# Designing a minibinder against an Actinomycetes SDR family oxidoreductase

A tyrosine is the lone aromatic residue in this site, a surface built almost entirely from loops on an SDR family oxidoreductase from Actinomycetes. The starting minibinder laid its second and third helices against those loops. All structures and binding effects described here were computed, and none was measured.

Target sequence: MHRLDNHTAVVTGGGSGIGAASARRLAAEGAAVAVIDLHGDAAAQTAAAIREAGGRAASYVADVRDRERLGVVVDEVVAEFGEIGVVFTGAGVSGARVDSHELSEQDWRGVLDINLNGTFFTIQAALPSLLRRGGGSVVTCGSTSSFVATQGGLAPYRASKGGVKMLTQTLAVEYAPQGIRVNSVCPGAVKTNLSNNTAAIVPTGGTVRNPSKPLSVPLGRYGEADEIASVVAFLASSDASYVTGQAILVDGGVTAE

Starting binder: GWRAHLAAIDDPDELRRLIVYLQNKIYDYQDLIQMFNNSITKFQKKAAKSSDPERIARLNKLIKRSREGIAELEADLAMAEEYLAAAKAKL

Predicted starting complex, target first:
């Protein structure tokens, strides 16, 4: 069964990790997928893998901080595949692990600019197309950090993921009359492999390993990117027709203890 | 693999971005390893408190799974550390 036949999907961060897994899963369920990433080779590799598996995809190079470029990419996606019905905002960074009193303004702004502003700019660029289509589904990428904090010097990362959770709720309420559902997938304890990737930002003071408060995983294993992608596909599909404004933890039970 | 990717990077700024990426991956693997060590401790405590053989068996299965995950993460960590050292040496 293809739950996403005749859908056009936009995936940011689609060159690696959860974004790449989500792009493949959405295509396997019948969507035509626009794979967007800052790293053009990575996006092209994901799109090629989708086409080799018999799906429909194209790759696009964009930095989610660049609102005007995102507008251009959306126009190209609509011209190629038709009006957008699914958005997954998978792009994000951890930033510096620095005590908050030592965190530079640049390192603070850099994380918020990618994780929070970039999420909003991507959705903003796609919204006119979703509205012309008469509805659709937006899935943001939250985190266990949308819900809980631990020690470890990740203030801007956690602030950004808390912001994504509330942004998700706000847009869900605003666009429900227009048939647009907006939800967040919130991963925890997921292993992603190394890729041919580089950091979008370089912290001014470098990165420092800070002590962290112990957490545990009730399922006793790390999650796979494909296990997050299956929830993205569910939220994108009509199986989730009564689900909007939600932040759904996919964390092996980490936050339930 | 990563050796070919590293060999192709001539721009010092791109090399610095790679170094940051690798350091963050190393921290991610270290965090996961710590989380599974913490899981093992919790499972061991629960098993020590139980007199139910079936519950003890299930907890021992979870401990085994966590140890297998740590072993995989340690292999990934070692590869990332090797890659980081090579990237720093090229810079």
């Amino acid at each position: 069964m293809h739950r996403l036949d005749n859908h056009t999907a936009v995936v940011t961060g689609g060159g690696s990790g959860i974004g790449a897994a989500s792009a493949r899963r959405l295509a396997a369920e019948g969507a035509a997928v626009a794979v967007i990433d800052l790293h053009g080779d990575a996006a092209a590799q994901t799109a090629a893998a989708i086409r080799e598996a018999g799906g429909r995809a194209a790759s696009y190079v964009a930095d989610v901080r660049d609102r005007e470029r995102l507008g251009v990419v959306v126009d190209e996606v609509v011209a190629e595949f038709g009006e957008i019905g699914v958005v997954f905002t998978g792009a994000g960074v951890s930033g510096a692990r620095v005590d908050s009193h030592e965190l530079s303004e640049q390192d603070w702004r850099g994380v918020l600019d990618i994780n929070l502003n970039g999420t909003f700019f991507t959705i903003q660029a796609a919204l006119p197309s979703l509205l012309r289509r008469g509805g659709g589904s937006v899935v943001t990428c939250g985190s266990t950090s949308s819900f809980v904090a631990t020690q470890g010097g990740l203030a801007p990362y956690r602030a950004s993921k808390g912001g994504v959770k509330m942004l998700t709720q706000t847009l869900a309420v605003e666009y429900a009359p227009q048939g647009i559902r907006v939800n967040s997938v919130c991963p925890g304890a997921v292993k992603t492999n190394l890729s041919n990737n580089t950091a979008a930002i370089v912290p001014t003071g470098g990165t420092v390993r800070n002590p962290s408060k112990p957490l545990s995983v009730p399922l006793g294993r790390y999650g796979e990117a494909d296990e997050i992608a299956s929830v993205v596909a569910f939220l994108a599909s009509s199986d989730a027709s009564y689900v909007t404004g939600q932040a759904i933890l996919v964390d092996g039970g980490v936050t339930a203890e | 693999g990563w050796r070919a990717h590293l060999a192709a990077i001539d721009d010092p700024d791109e090399l610095r971005r790679l170094i940051v990426y690798l350091q963050n991956k190393i921290y991610d693997y270290q965090d996961l390893i710590q989380m599974f060590n913490n899981s093992i401790t919790k499972f061991q405590k629960k098993a020590a408190k139980s007199s139910d053989p079936e519950r003890i068996a299930r907890l021992n299965k979870l401990i085994k799974r966590s140890r297998e995950g740590i072993a995989e993460l340690e292999a990934d960590l070692a590869m990332a550390e090797e890659y980081l050292a090579a990237a720093k040496a090229k810079l």

The binder had 91 residues, so any higher number, such as that tyrosine's (Y222), belongs to the target. Each variant was made from the baseline, the best design up to that point.

## 1. M35Q and K49N

M35 lay against the target's L215, V217 and V254, while K49 had no lasting partner. With these swaps, the baseline was predicted to remain by far the better binder. The variant could not be placed confidently, perhaps because a polar amide suited that hydrophobic patch poorly.

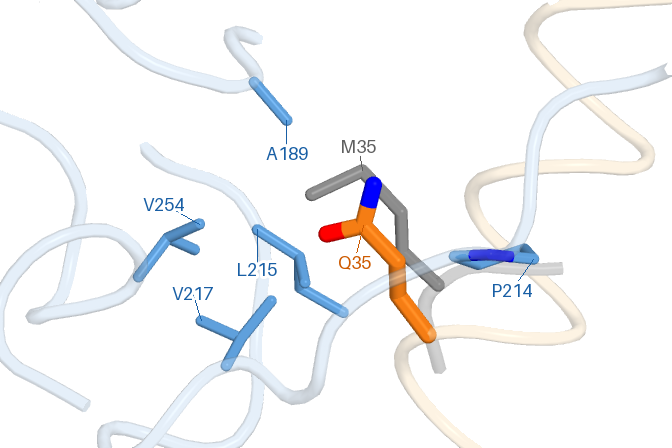
M35Q beside the target's L215, V217 and V254, with the old side chain gray, the new one orange and target residues blue. Only one of the repeated predictions is pictured each time, with dashes for its possible hydrogen bonds; the text goes by what most predictions agree on, which may be fewer bonds.

## 2. L62W and R65Y

L62 grazed P218, L219 and G220. R65 hydrogen-bonded to the L219 backbone and rested on G220 and R221, despite the latter's like charge. The variant's predicted affinity fell sharply. No reliable pose emerged, and the added rings may have crowded this loop.

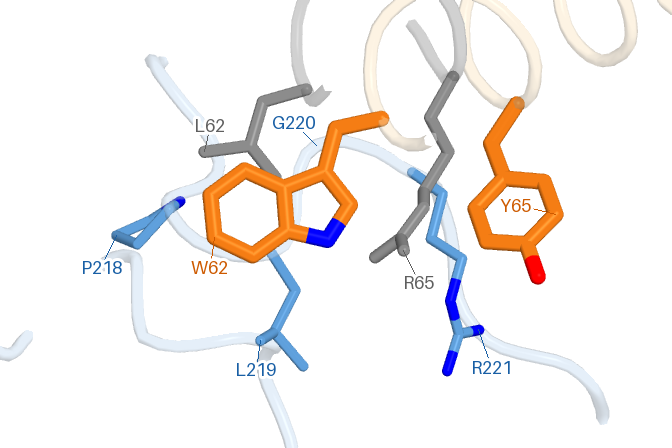
L62W and R65Y beside target residues P218 to R221.

## 3. Q30L and L62F

Q30 brushed R209, and L62 skimmed P218 to G220. In the model, these swaps hurt binding. L30 found no regular partner, F62 only grazed G220, and the binder's V20 and Y27 lost some packing. The added hydrophobic surface apparently found little to cover.

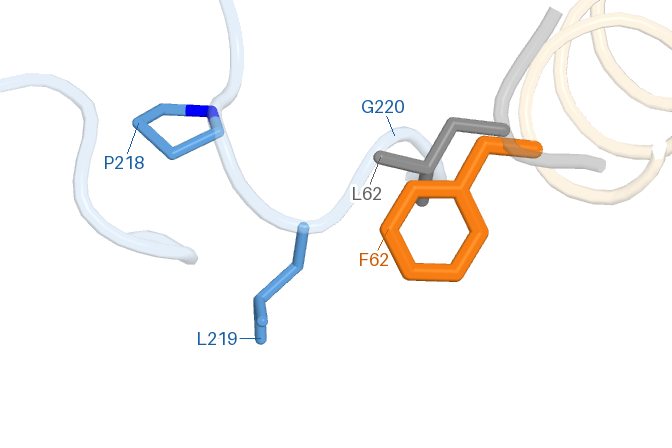
L62F beside the target's P218, L219 and G220.

## 4. Y21F and R65W

Y21 hydrogen-bonded to S195 and lay along N197 to A199, while R65 met L219 to R221. The baseline was expected to bind far better than this variant. F21 kept some packing but, lacking a hydroxyl, lost the bonding to S195. W65 made only glancing contact, and R17 lost its backbone bond to A199. Either swap could have been responsible.

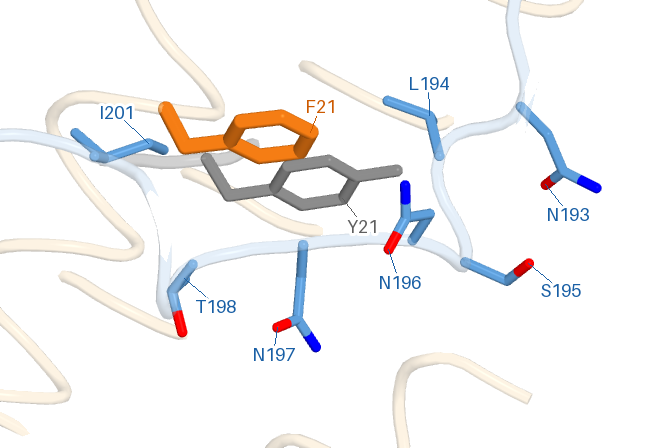
Y21F beside the target's S195, N197 and T198.

## 5. K25E and D31E

K25 hydrogen-bonded to T192 and touched L194, while D31 formed salt bridges with R97 and R209. Predicted affinity increased, and both swaps entered the baseline. E25 retained only the L194 contact. E31 traded the salt bridges for a hydrogen bond to S212 and packing on P214. Its extra reach may have helped, though the contacts did not clearly explain the gain.

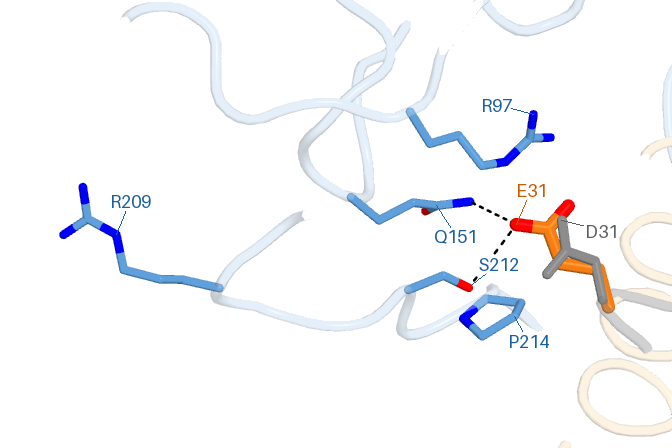
D31E among the target's R97, R209, S212 and P214.

## 6. Y21W and M79F

Y21 bonded to S195 and lay against L194 and N197 to A199, while M79 just reached L194. These swaps badly hurt modelled binding. F79 settled on L194, but W21 lost the S195 bonding and the contact with T198 and A199. As with F21, the missing hydroxyl was a plausible cause.

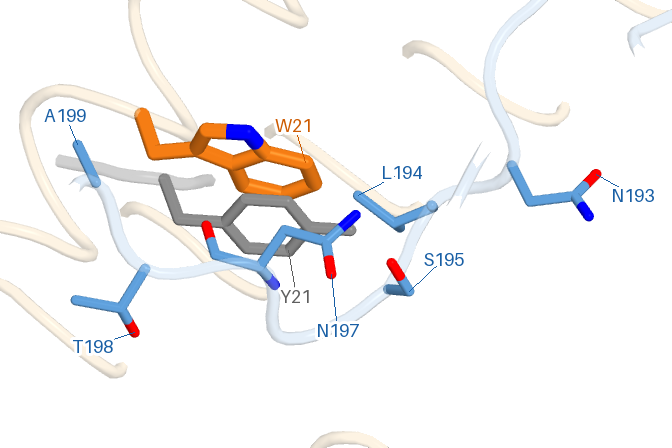
Y21W beside the target's L194, S195, N197, T198 and A199.

## 7. Y29A and E72M

Y29 rested on K191 and bonded to the T192 backbone, while E72 hydrogen-bonded to Y222. The baseline was predicted to stay well ahead as a binder. A29 lost steady contact, and M72 only brushed K191 and Y222. Removing both a ring and a polar partner probably loosened the middle of the interface.

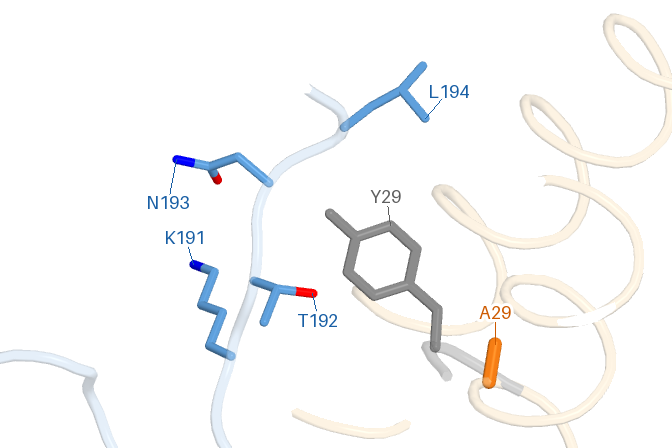
Y29A beside target residues K191 to L194.

## 8. L22A and L62M

L22 lightly touched L194, and L62 grazed P218 to G220. The variant's computed affinity dropped steeply. M62 gained packing on L219, but A22 fell out of contact, and R17 and V20 lost contacts with A199. The size of the loss was hard to explain from such peripheral residues, although the binder may have shifted.

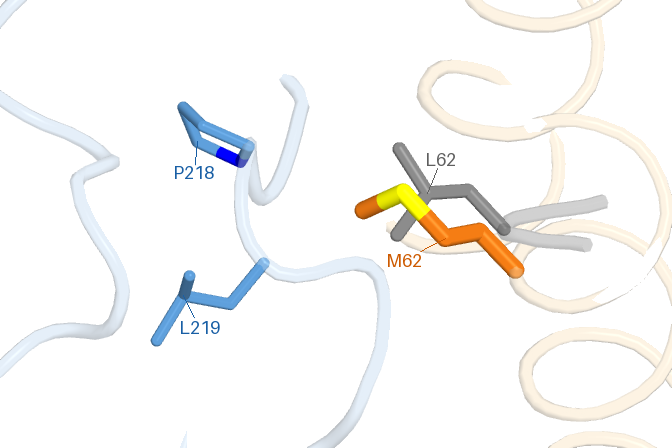
L62M beside the target's P218 and L219.

## 9. E31W and L73E

E31 engaged S212 and P214, while L73 lay against K191 and Y222. The swaps were very damaging to predicted binding. The model found no dependable pose. A bulky ring at 31 or a partly buried charge at 73 could have disrupted the fit.

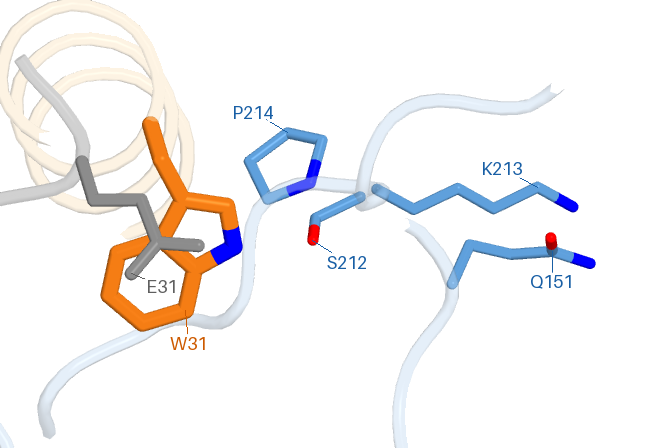
E31W beside the target's S212, K213 and P214.

## 10. L32M and S39A

L32 sat on A189 and K191, and S39 hydrogen-bonded to the V217 backbone. The baseline was expected to remain the better binder. M32 kept the same partners, whereas A39 lost the bond and only skimmed S216 and V217. That pointed to the serine hydroxyl, although methionine's flexibility could also have been costly.

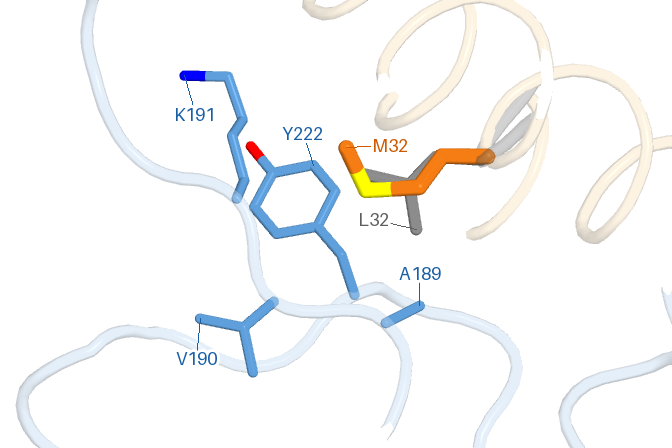
L32M beside the target's A189, K191 and Y222.

## 11. R65Q and D76Y

R65 leaned on R221, and D76 formed a salt bridge with K191. Predicted affinity decreased greatly. Q65 added hydrogen bonds to the L219 and G220 backbone, but Y76 found no stable contact, and the binder's hold on S195 and A199 loosened. The lost salt bridge may have outweighed any relief from removing a like charge near R221.

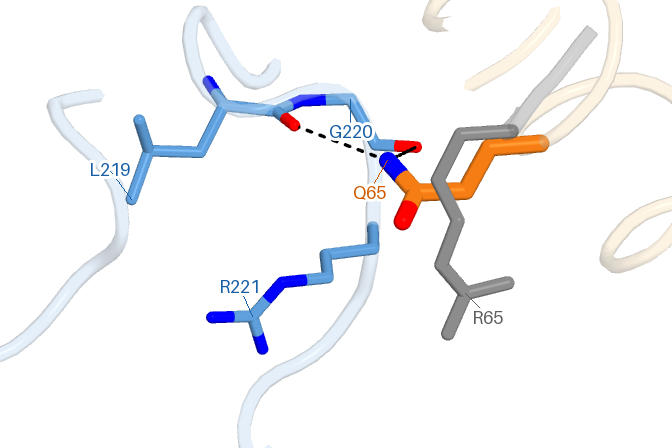
R65Q beside the target's L219, G220 and R221.

## 12. M35F and N38T

M35 nestled among A189, P214, L215, V217 and V254. N38 bonded to the P214 backbone and touched S216. Modelled binding suffered severely, and the variant could not be positioned with confidence. Together with M35Q, this suggested that the patch preferred a flexible hydrophobic chain, though the shorter, branched T38 may have contributed.

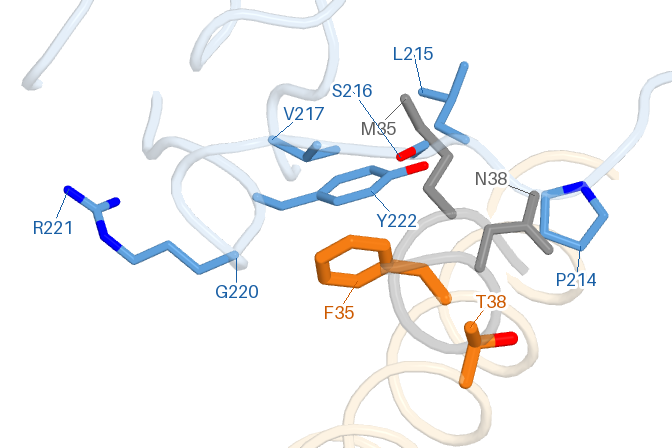
M35F and N38T beside target residues P214 to V217.

## 13. K46I and R65F

K46 grazed E257, and R65 lay against R221. The baseline was predicted to be much the stronger binder. I46 had no consistent partner, F65 only brushed G220 and R221, and contacts with N196 and A199 were lost elsewhere. As with the other rings tried at 65, a poor fit seemed likely but was not isolated.

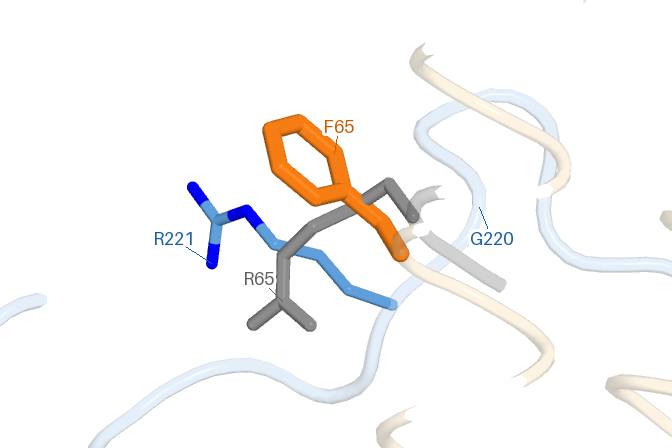
R65F beside the target's G220 and R221.

## 14. H5Y and Y29W

H5 touched N196, while Y29 lay on K191 and bonded to the T192 backbone. The variant's predicted affinity rose, and both swaps were carried forward. Y5 stayed on N196. W29 kept its partners and reached L194, against which the binder's L22 now also packed. Better coverage of that leucine was a likely benefit, though Y5 may have shared the credit.

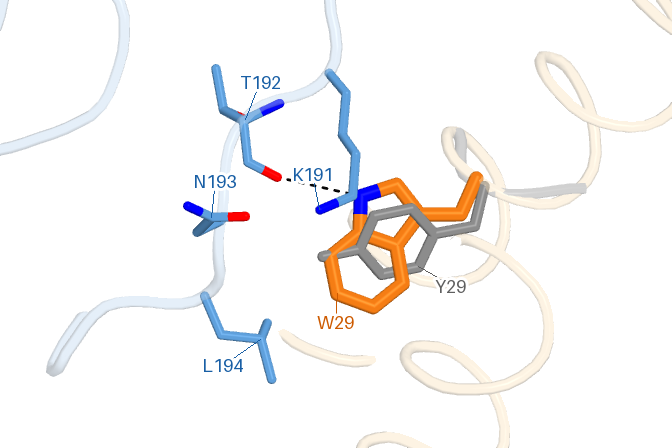
Y29W beside target residues K191 to L194.

## 15. F36L and G69N

F36 spanned V217 and G220 to Y222, while G69 scarcely met Y222. These swaps helped computed binding and joined the baseline. L36 touched only R221, while N69 packed on R221 and Y222 and bonded to the Y222 backbone. The smaller residue at 36 may have made room for a side chain at 69.

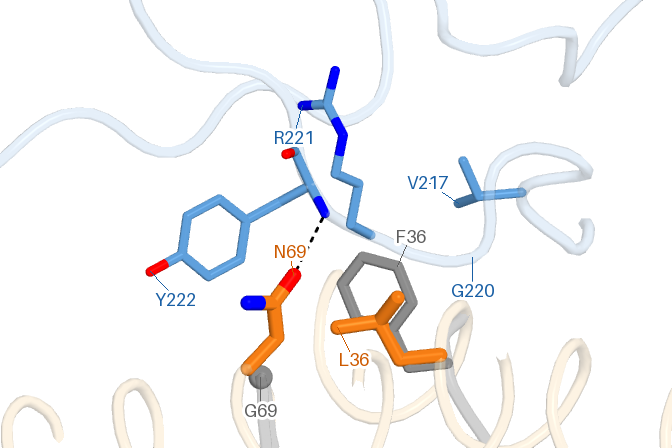
F36L and G69N beside the target's V217, G220, R221 and Y222.

## 16. W29F and N69S

W29 bonded to the T192 backbone and covered L194, while N69 engaged R221 and Y222. The variant was predicted to roughly match the baseline, which was retained. F29 packed on K191 and L194, and S69 on Y222, without the earlier hydrogen bonds. Packing may have mattered more than those bonds, or new L36 contacts with V217 and G220 may have compensated.

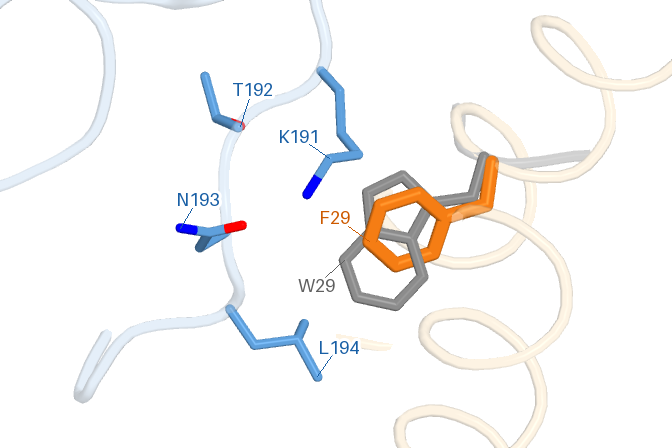
W29F beside target residues K191 to L194.

## The resulting design

The best design was variant 15, carrying H5Y, K25E, Y29W, D31E, F36L and G69N. It was predicted to bind far better than the starting binder, with a confidently modelled interface.

Final binder: GWRAYLAAIDDPDELRRLIVYLQNEIYDWQELIQMLNNSITKFQKKAAKSSDPERIARLNKLIKRSRENIAELEADLAMAEEYLAAAKAKL

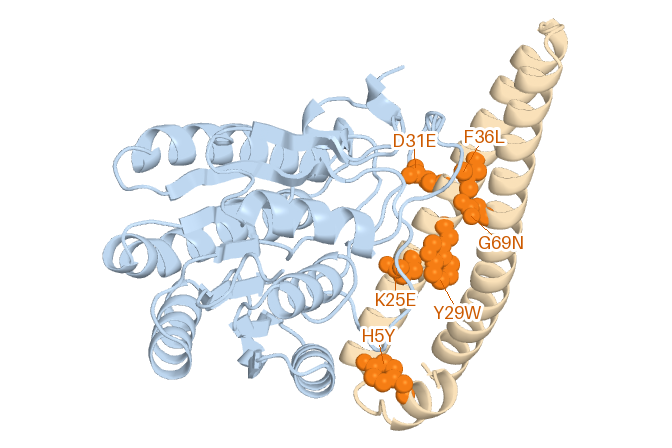
The final complex, with the target pale blue, the binder pale orange and the changed side chains as orange spheres.

## What this target wants

Because every variant paired its swaps, each single-position preference is an inference. The predictions favored a long second helix that combined hydrophobic packing with polar bonds to the target's loops. They favored tyrosine at 21 for S195, an aromatic ring at 29 reaching L194, and methionine at 35 against L215, V217 and V254. The best design also had glutamate at 25 and 31, the latter reaching S212, and kept N38 and S39 bonded to the target's backbone.

Around Y222, the predictions favored leucine at 36 together with a small polar residue at 69. They also supported keeping E72 and L73 against that tyrosine, D76 paired with K191, and R65 despite its like-charged neighbor.

The changes to avoid, on these predictions, were aromatic rings at 31, 35, 62 or 65, polar replacements for M35 or L73, alanine at 22, 29 or 39, and loss of the Y21 hydroxyl.